The target is a DUF1090 domain-containing protein from Comamonadaceae. Its binding site is mostly helical, with many arginines, lysines and glutamates and a few nonpolar side chains.

Target sequence: MKLSSLILAAAAVLASGQAFAQGGPEAGCAAKREAISRDIEAAKAQGQDHRVRGLERALAEVRRNCSDARLAARHQERIRGEERKVAQRERELAEARRKGDRDKIARREDKLREAQAELQRVKDLP

The starting design, a 65-residue minibinder: KYDIEYLKSASDGDLDEDEFEKYLDIFKELRDARDQGDDDAKEALEQLKNYSDNAEDILIILEVI

Predicted complex (target, then binder):
């Protein structure tokens, strides 16, 4: 029995994910490969042959092409995109308030709240 | 704006390697547009995610590449 496989499978690294590990860098390419591998095993257990083939293709693509620097850059671009959306919703709400259209005001307030929630969700992505 | 019905139909198909690469390229374009704030691309990806497990698996995986 290999100690290295038990240490990895025992999630001792994950369990010893004390405050530091939880607050560490965003999930990188290695963590994403491991997540896809878990999904492959789950799909195999359910007999989902077509899904397994798709996941294995995707894992191969990740192994070949994933870059931690590109993931971080893409994450920041996604945050900036959501920030622009919030600013757009703020301008739309201000316009509706200026025109006094009560139904539009309510809809723009909902859209603003939705955009703010989505921005926070994206910021919190691993 | 995006051909969602083609993408749904292709997700059910048995694509060869060349067809799969073209299919992936379309998903990458949608992902990149969503990341830049395109609401139509975001809606398209949500429709594809909800269409089938195969489409959902592709979308989850494409987030990492």

Every verdict on binding, like every structure, comes from prediction rather than measurement. Each variant is made from and compared with the parent, the best design so far. Edited residues always belong to the binder.

Problem: In helix 2, D35 rests against target R78, while the nearby loop residue G37 grazes target G81 and K85. Is D35E + G37W predicted to bind better or worse than the parent?

Solution: Worse; predicted binding drops. The variant cannot be placed reliably on the target, so its contacts are unknown. Tryptophan may crowd the loop, but either edit could be responsible.

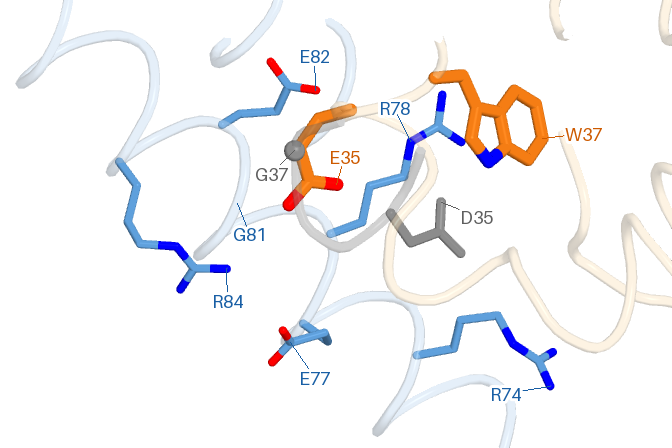
D35E + G37W laid onto the parent's pose near target R74, E77, R78 and G81, with old side chains gray, new ones orange and target residues blue. Throughout, dashed lines are the polar contacts of just the one model drawn; the text goes by what most predictions agree on, which may be fewer bonds.

Problem: In helix 2, F20 lies against target R57, and L24 has no lasting partner. Could F20E + L24K give the binder a tighter hold?

Solution: No, the modelled hold stays similar. Neither new side chain settles against the target, and the pose shifts. Binder N54, I60 and E63 gain contacts with target R51, K32 and R70, respectively, perhaps offsetting packing lost at binder positions 20, 42 and 64.

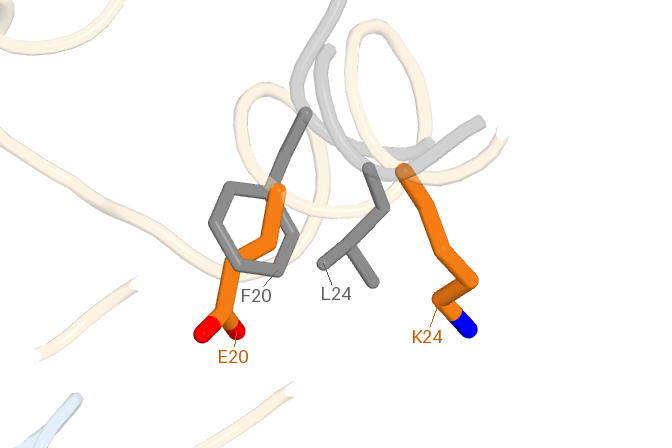
F20E + L24K, with the parent laid onto the variant's pose.

Problem: K42, in helix 3, packs against target E118 and forms a salt bridge with it. Could K42L cost the binder some grip?

Solution: Yes, the predicted grip loosens, and no dependable pose emerges. Leucine cannot form a salt bridge and probably suits this charged region poorly.

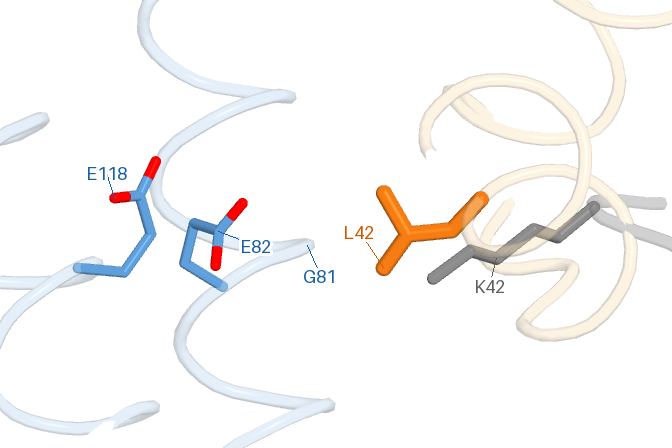
K42L beside target G81, E82 and E118.

Problem: E21, in helix 2, sits near the like-charged target E61, while N54, in helix 4, brushes target H50 and R51. How should E21K + N54Q rank against the parent?

Solution: Level with it in predicted binding. K21 finds no stable partner, and Q54 only skims the same two residues. The repulsion that is removed apparently matters little.

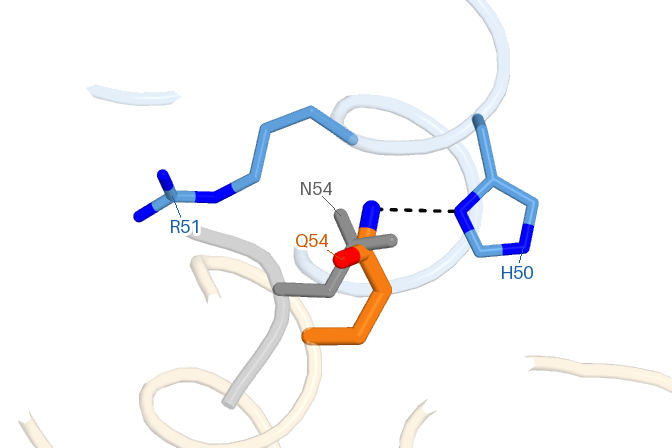
N54Q near target H50 and R51.

Problem: D57, in helix 4, forms a salt bridge with target R51 and touches target L55. Is D57Y expected to bind better or worse?

Solution: Far better; predicted binding improves greatly, and this variant becomes the parent. Y57 lies across target R51, G54 and L55. Glycine's lack of a side chain likely leaves room for the ring, and the broader packing may outweigh the lost salt bridge. Elsewhere, binder D14 gains a hydrogen bond to target H50 and binder E21 a salt bridge to target R57, although binder D35 nears the like-charged target E77.

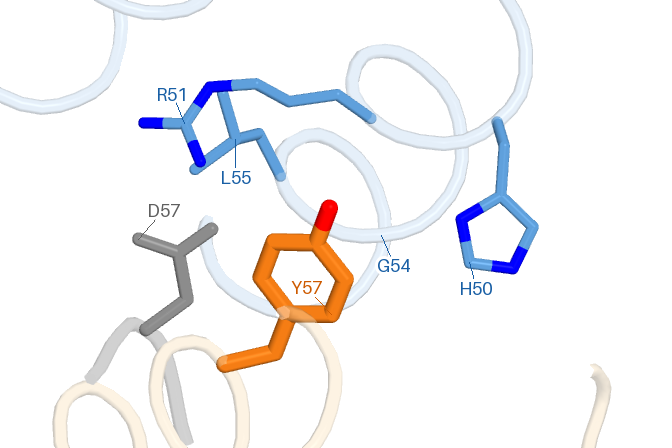
D57Y with target H50, R51, G54 and L55, the earlier binder laid onto the new pose.

Problem: Q36, in helix 2, hydrogen-bonds to target E77 and R84, while Y57 covers target R51, G54 and L55. Could Q36R + Y57H tighten the hold?

Solution: No, the computed hold is far looser. R36 makes only a backbone hydrogen bond with target R84, and H57 keeps target G54 and L55 but loses R51. Salt bridges to target R57, R78 and R89 also disappear. Both the smaller ring and the added positive charge near target R84 may contribute.

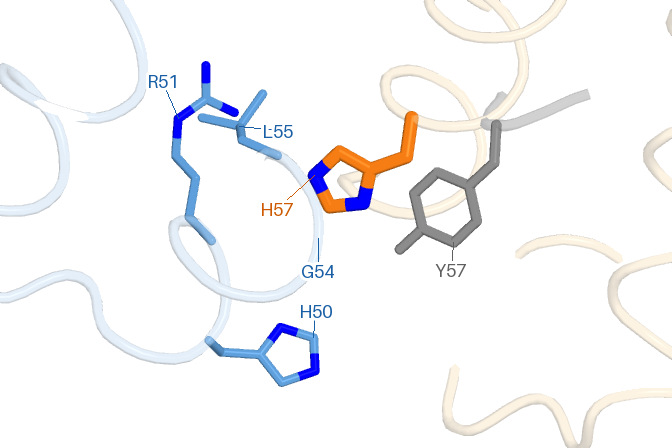
Y57H beside target H50, R51, G54 and L55.

Problem: E21 now forms a salt bridge with target R57. Could E21Q weaken the grip?

Solution: No, the predicted grip stays as before. Q21 has no lasting contact, and binder Q36 loses its hydrogen bonds. A new salt bridge between binder D14 and target R53 may compensate, or the lost contacts may be worth little.

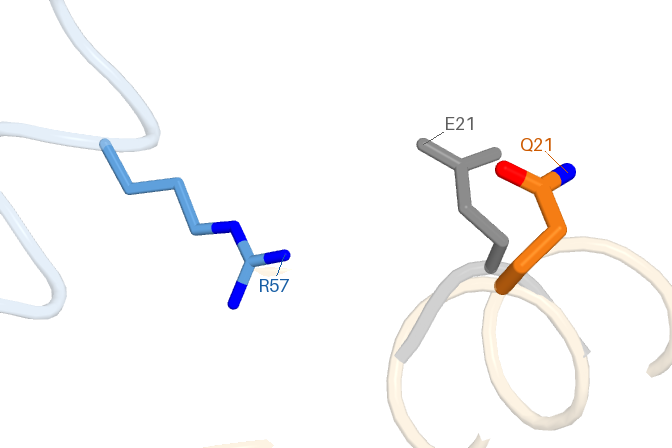
E21Q near target R57.

Problem: D35 packs and pairs with target R78 but lies near target E77, another acid. Y57 rests on target R51, G54 and L55. Where should D35A + Y57Q rank?

Solution: Level with the parent, by prediction. A35 touches target E77, Q57 lies against target G54 and R57, and binder D53 gains hydrogen bonds to target H50 and the R51 backbone. Tyrosine is thus replaceable in this combination, possibly because those bonds and the relieved repulsion make up for the ring.

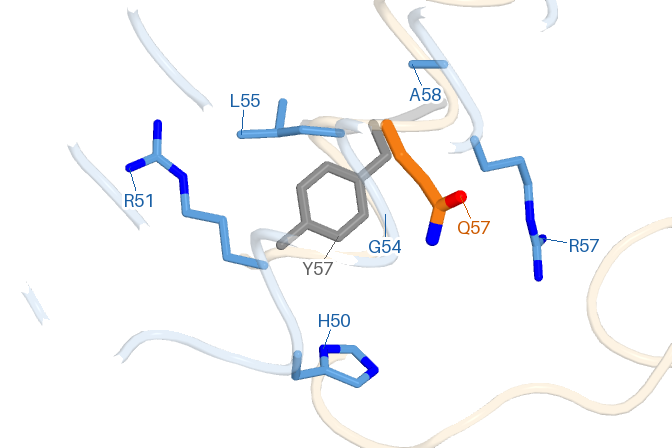
Y57Q among target R51, G54, L55 and R57.

Problem: I60, in helix 4, nestles against target I36 and A58. Does I60W bind better or worse in the prediction?

Solution: Far worse; predicted binding drops sharply, leaving no trustworthy pose. This nonpolar patch probably fits isoleucine but lacks space for tryptophan's double ring.

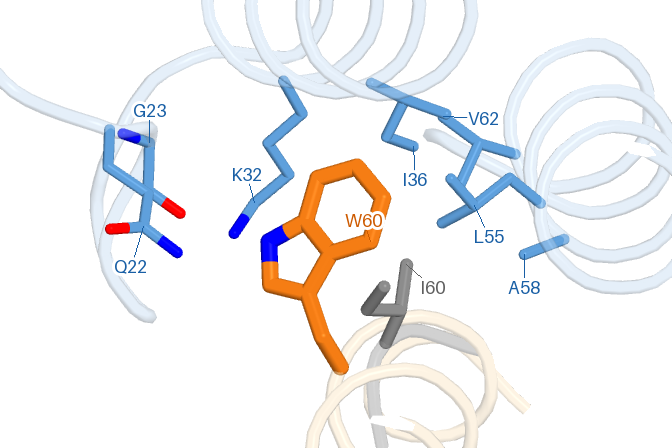
I60W laid onto the parent's pose among target K32, I36, L55, A58 and V62.

Problem: Y23, in helix 2, has no regular target contact. V64, in helix 4, touches target K32, V62 and C66 and makes a backbone hydrogen bond with target R70. Could Y23A + V64A give a tighter hold?

Solution: Yes, the modelled hold is tighter, and both edits join D57Y in the parent. A64 still meets target K32 and V62. Binder D35 gains a salt bridge to target R74, and binder Q36 packs against target E77. Two like-charge pairings vanish, though another appears and binder E21 loses its salt bridge. Smaller side chains may let the helices settle more favorably, but neither edit can be credited alone.

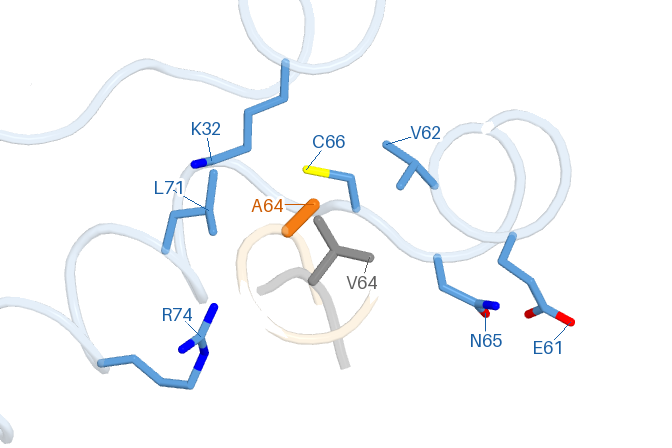
V64A among target K32, V62, C66 and R74.

Problem: G13, in a loop, has no steady partner. Q36 packs against and hydrogen-bonds to target E77, with a backbone hydrogen bond to target R84. Is G13E + Q36A predicted to bind better or worse?

Solution: Worse; computed binding drops. E13 finds no partner, A36 keeps only the backbone bond, and binder G37 loses its backbone bond to target K85. This variant alone cannot show which edit is responsible.

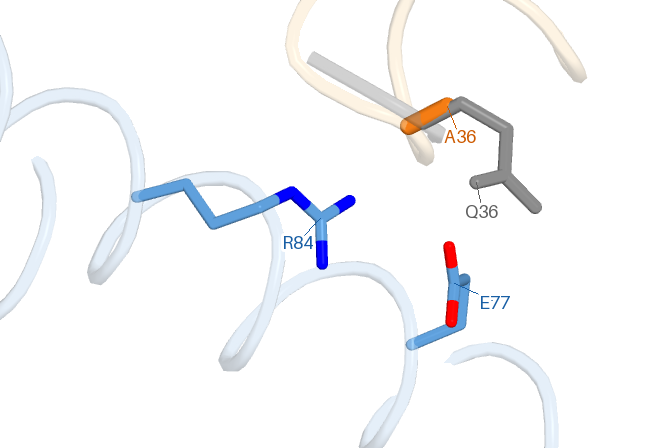
Q36A beside target E77 and R84.

Problem: In this parent, E21 has no lasting contact, while Q36 engages target E77 and R84. Could E21Q + Q36A strengthen the hold?

Solution: No, the predicted hold stays similar. Q21 grazes target E61, A36 retains the backbone bond to target R84, and binder L15 gains one to target R57. This suggests that the glutamine side chain at position 36 is dispensable.

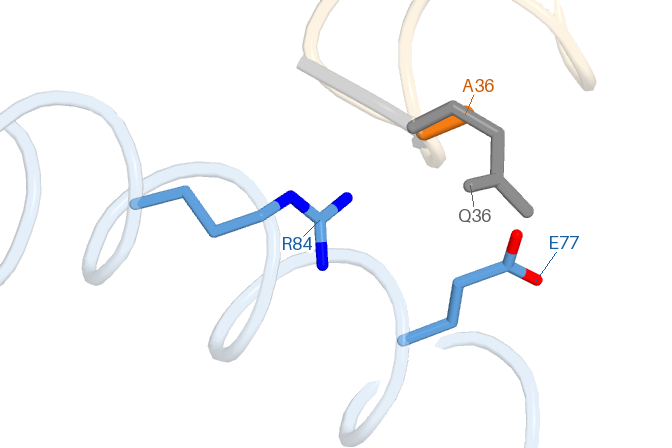
Q36A with target E77 and R84.

Problem: The loop residue G13 makes no consistent contact with the target. Could G13E alone cost some grip?

Solution: Yes, the modelled grip loosens. E13 makes no consistent contact either, so contacts do not explain the loss. Perhaps the loop needs glycine's flexibility, or tolerates another acid poorly between binder D12 and D14.

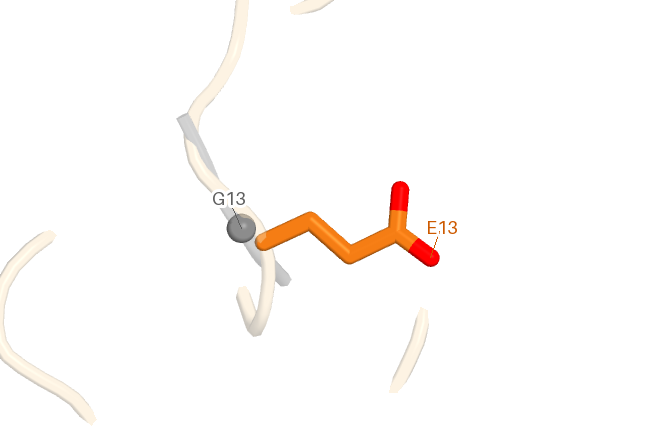
G13E in the binder.

Problem: Q36 contacts target E77 and makes a backbone bond with target R84. How should Q36A alone rank?

Solution: Level with the parent in computed binding. Alanine gives up target E77 but preserves the backbone bond, which needs no particular side chain. Together, the single edits point to G13E as the cause of the drop with G13E + Q36A.

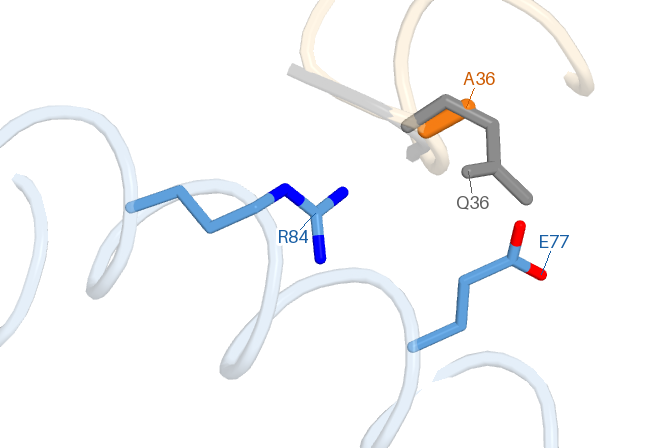
Q36A near target E77 and R84.

Problem: Neither E21 in helix 2 nor L59 in helix 4 steadily touches the target. Is E21Q + L59F expected to bind better or worse?

Solution: Neither; predicted binding is about the same. Q21 brushes target E61, and F59 has no lasting partner. Binder L24 gains packing against target E61 as binder Q36 loses it against target E77. Both edited positions seem peripheral to the interface.

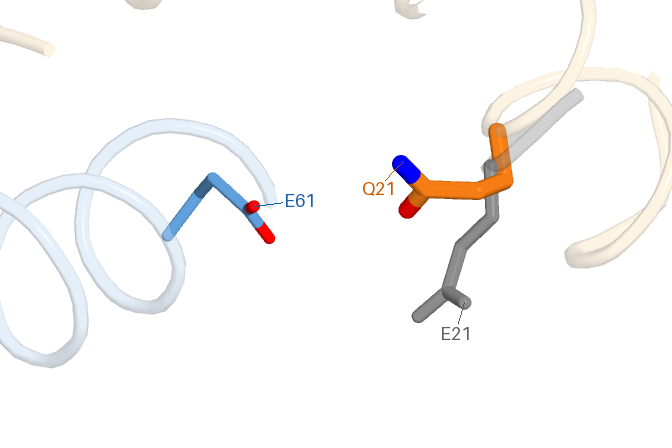
E21Q beside target E61.

Problem: Q36 meets target E77 and R84, and K42 forms a salt bridge with target E118. Could Q36A + K42E tighten the hold?

Solution: No, the computed hold stays similar. A36 keeps its backbone bond, while E42 pairs with target R78 and R121 but approaches the acidic target E82 and E118. With both signs nearby, either charge can apparently find a partner, an option leucine lacks.

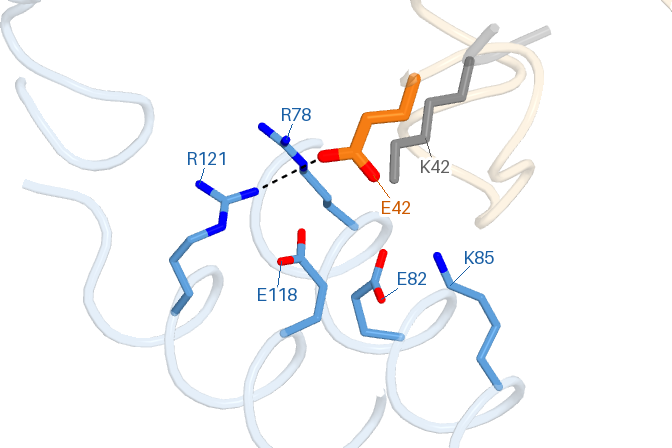
K42E among target R78, E82, E118 and R121.

Problem: R34, in helix 2, leans on target R78, close to the positive charges of both target R74 and R78. E56, in helix 4, pairs with target R51. Could R34Y + E56M cost some grip?

Solution: No, the predicted grip stays as before. Y34 packs against and hydrogen-bonds to target R78, M56 rests on target R51, and binder D53 takes over the salt bridge. Binder D39, however, nears the like-charged target E82. Gains and losses plausibly cancel.

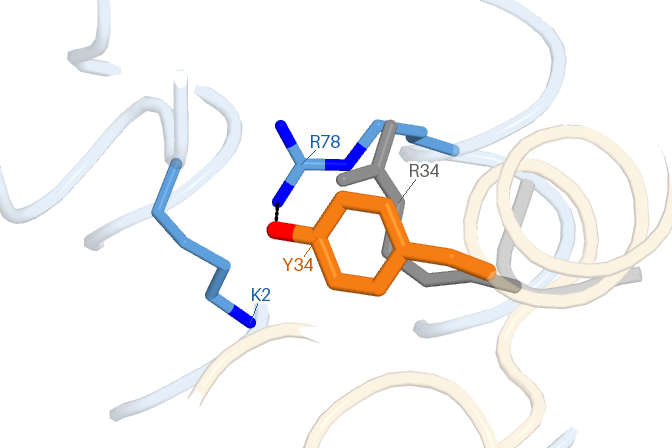
R34Y near target K2 and R78.

The best design overall carries Y23A + D57Y + V64A and is predicted to bind far better than the start, with a confidently modelled interface.

Final sequence: KYDIEYLKSASDGDLDEDEFEKALDIFKELRDARDQGDDDAKEALEQLKNYSDNAEYILIILEAI

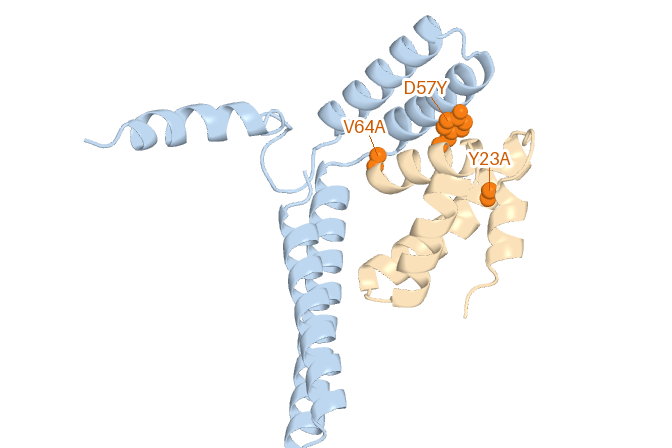
The final complex, with the target pale blue, the binder pale orange and the side chains changed by Y23A + D57Y + V64A as orange spheres.

The predictions favor a binder whose helix 4 fits closely against the target's nonpolar residues. Tyrosine at binder position 57, over target R51, G54 and L55, gives the clearest gain, although glutamine matches it when paired with D35A. Along the same helix, modest nonpolar side chains suit the surface: I60 against target I36, I61 against target A58 and E61, and A64 against target K32 and V62, the last favored together with A23.

Around this patch, the modelled interface uses binder acids D35, D39 and E56 to meet target R74, K85 and R51, respectively, while the binder's C-terminal backbone hydrogen-bonds to target R74. Binder position 42 appears to want a charge of either sign, whereas position 21 tolerates glutamine or lysine and position 36 alanine. The predictions disfavor tryptophan at 60, leucine at 42 and glutamate in place of G13, as well as the combinations D35E + G37W and Q36R + Y57H.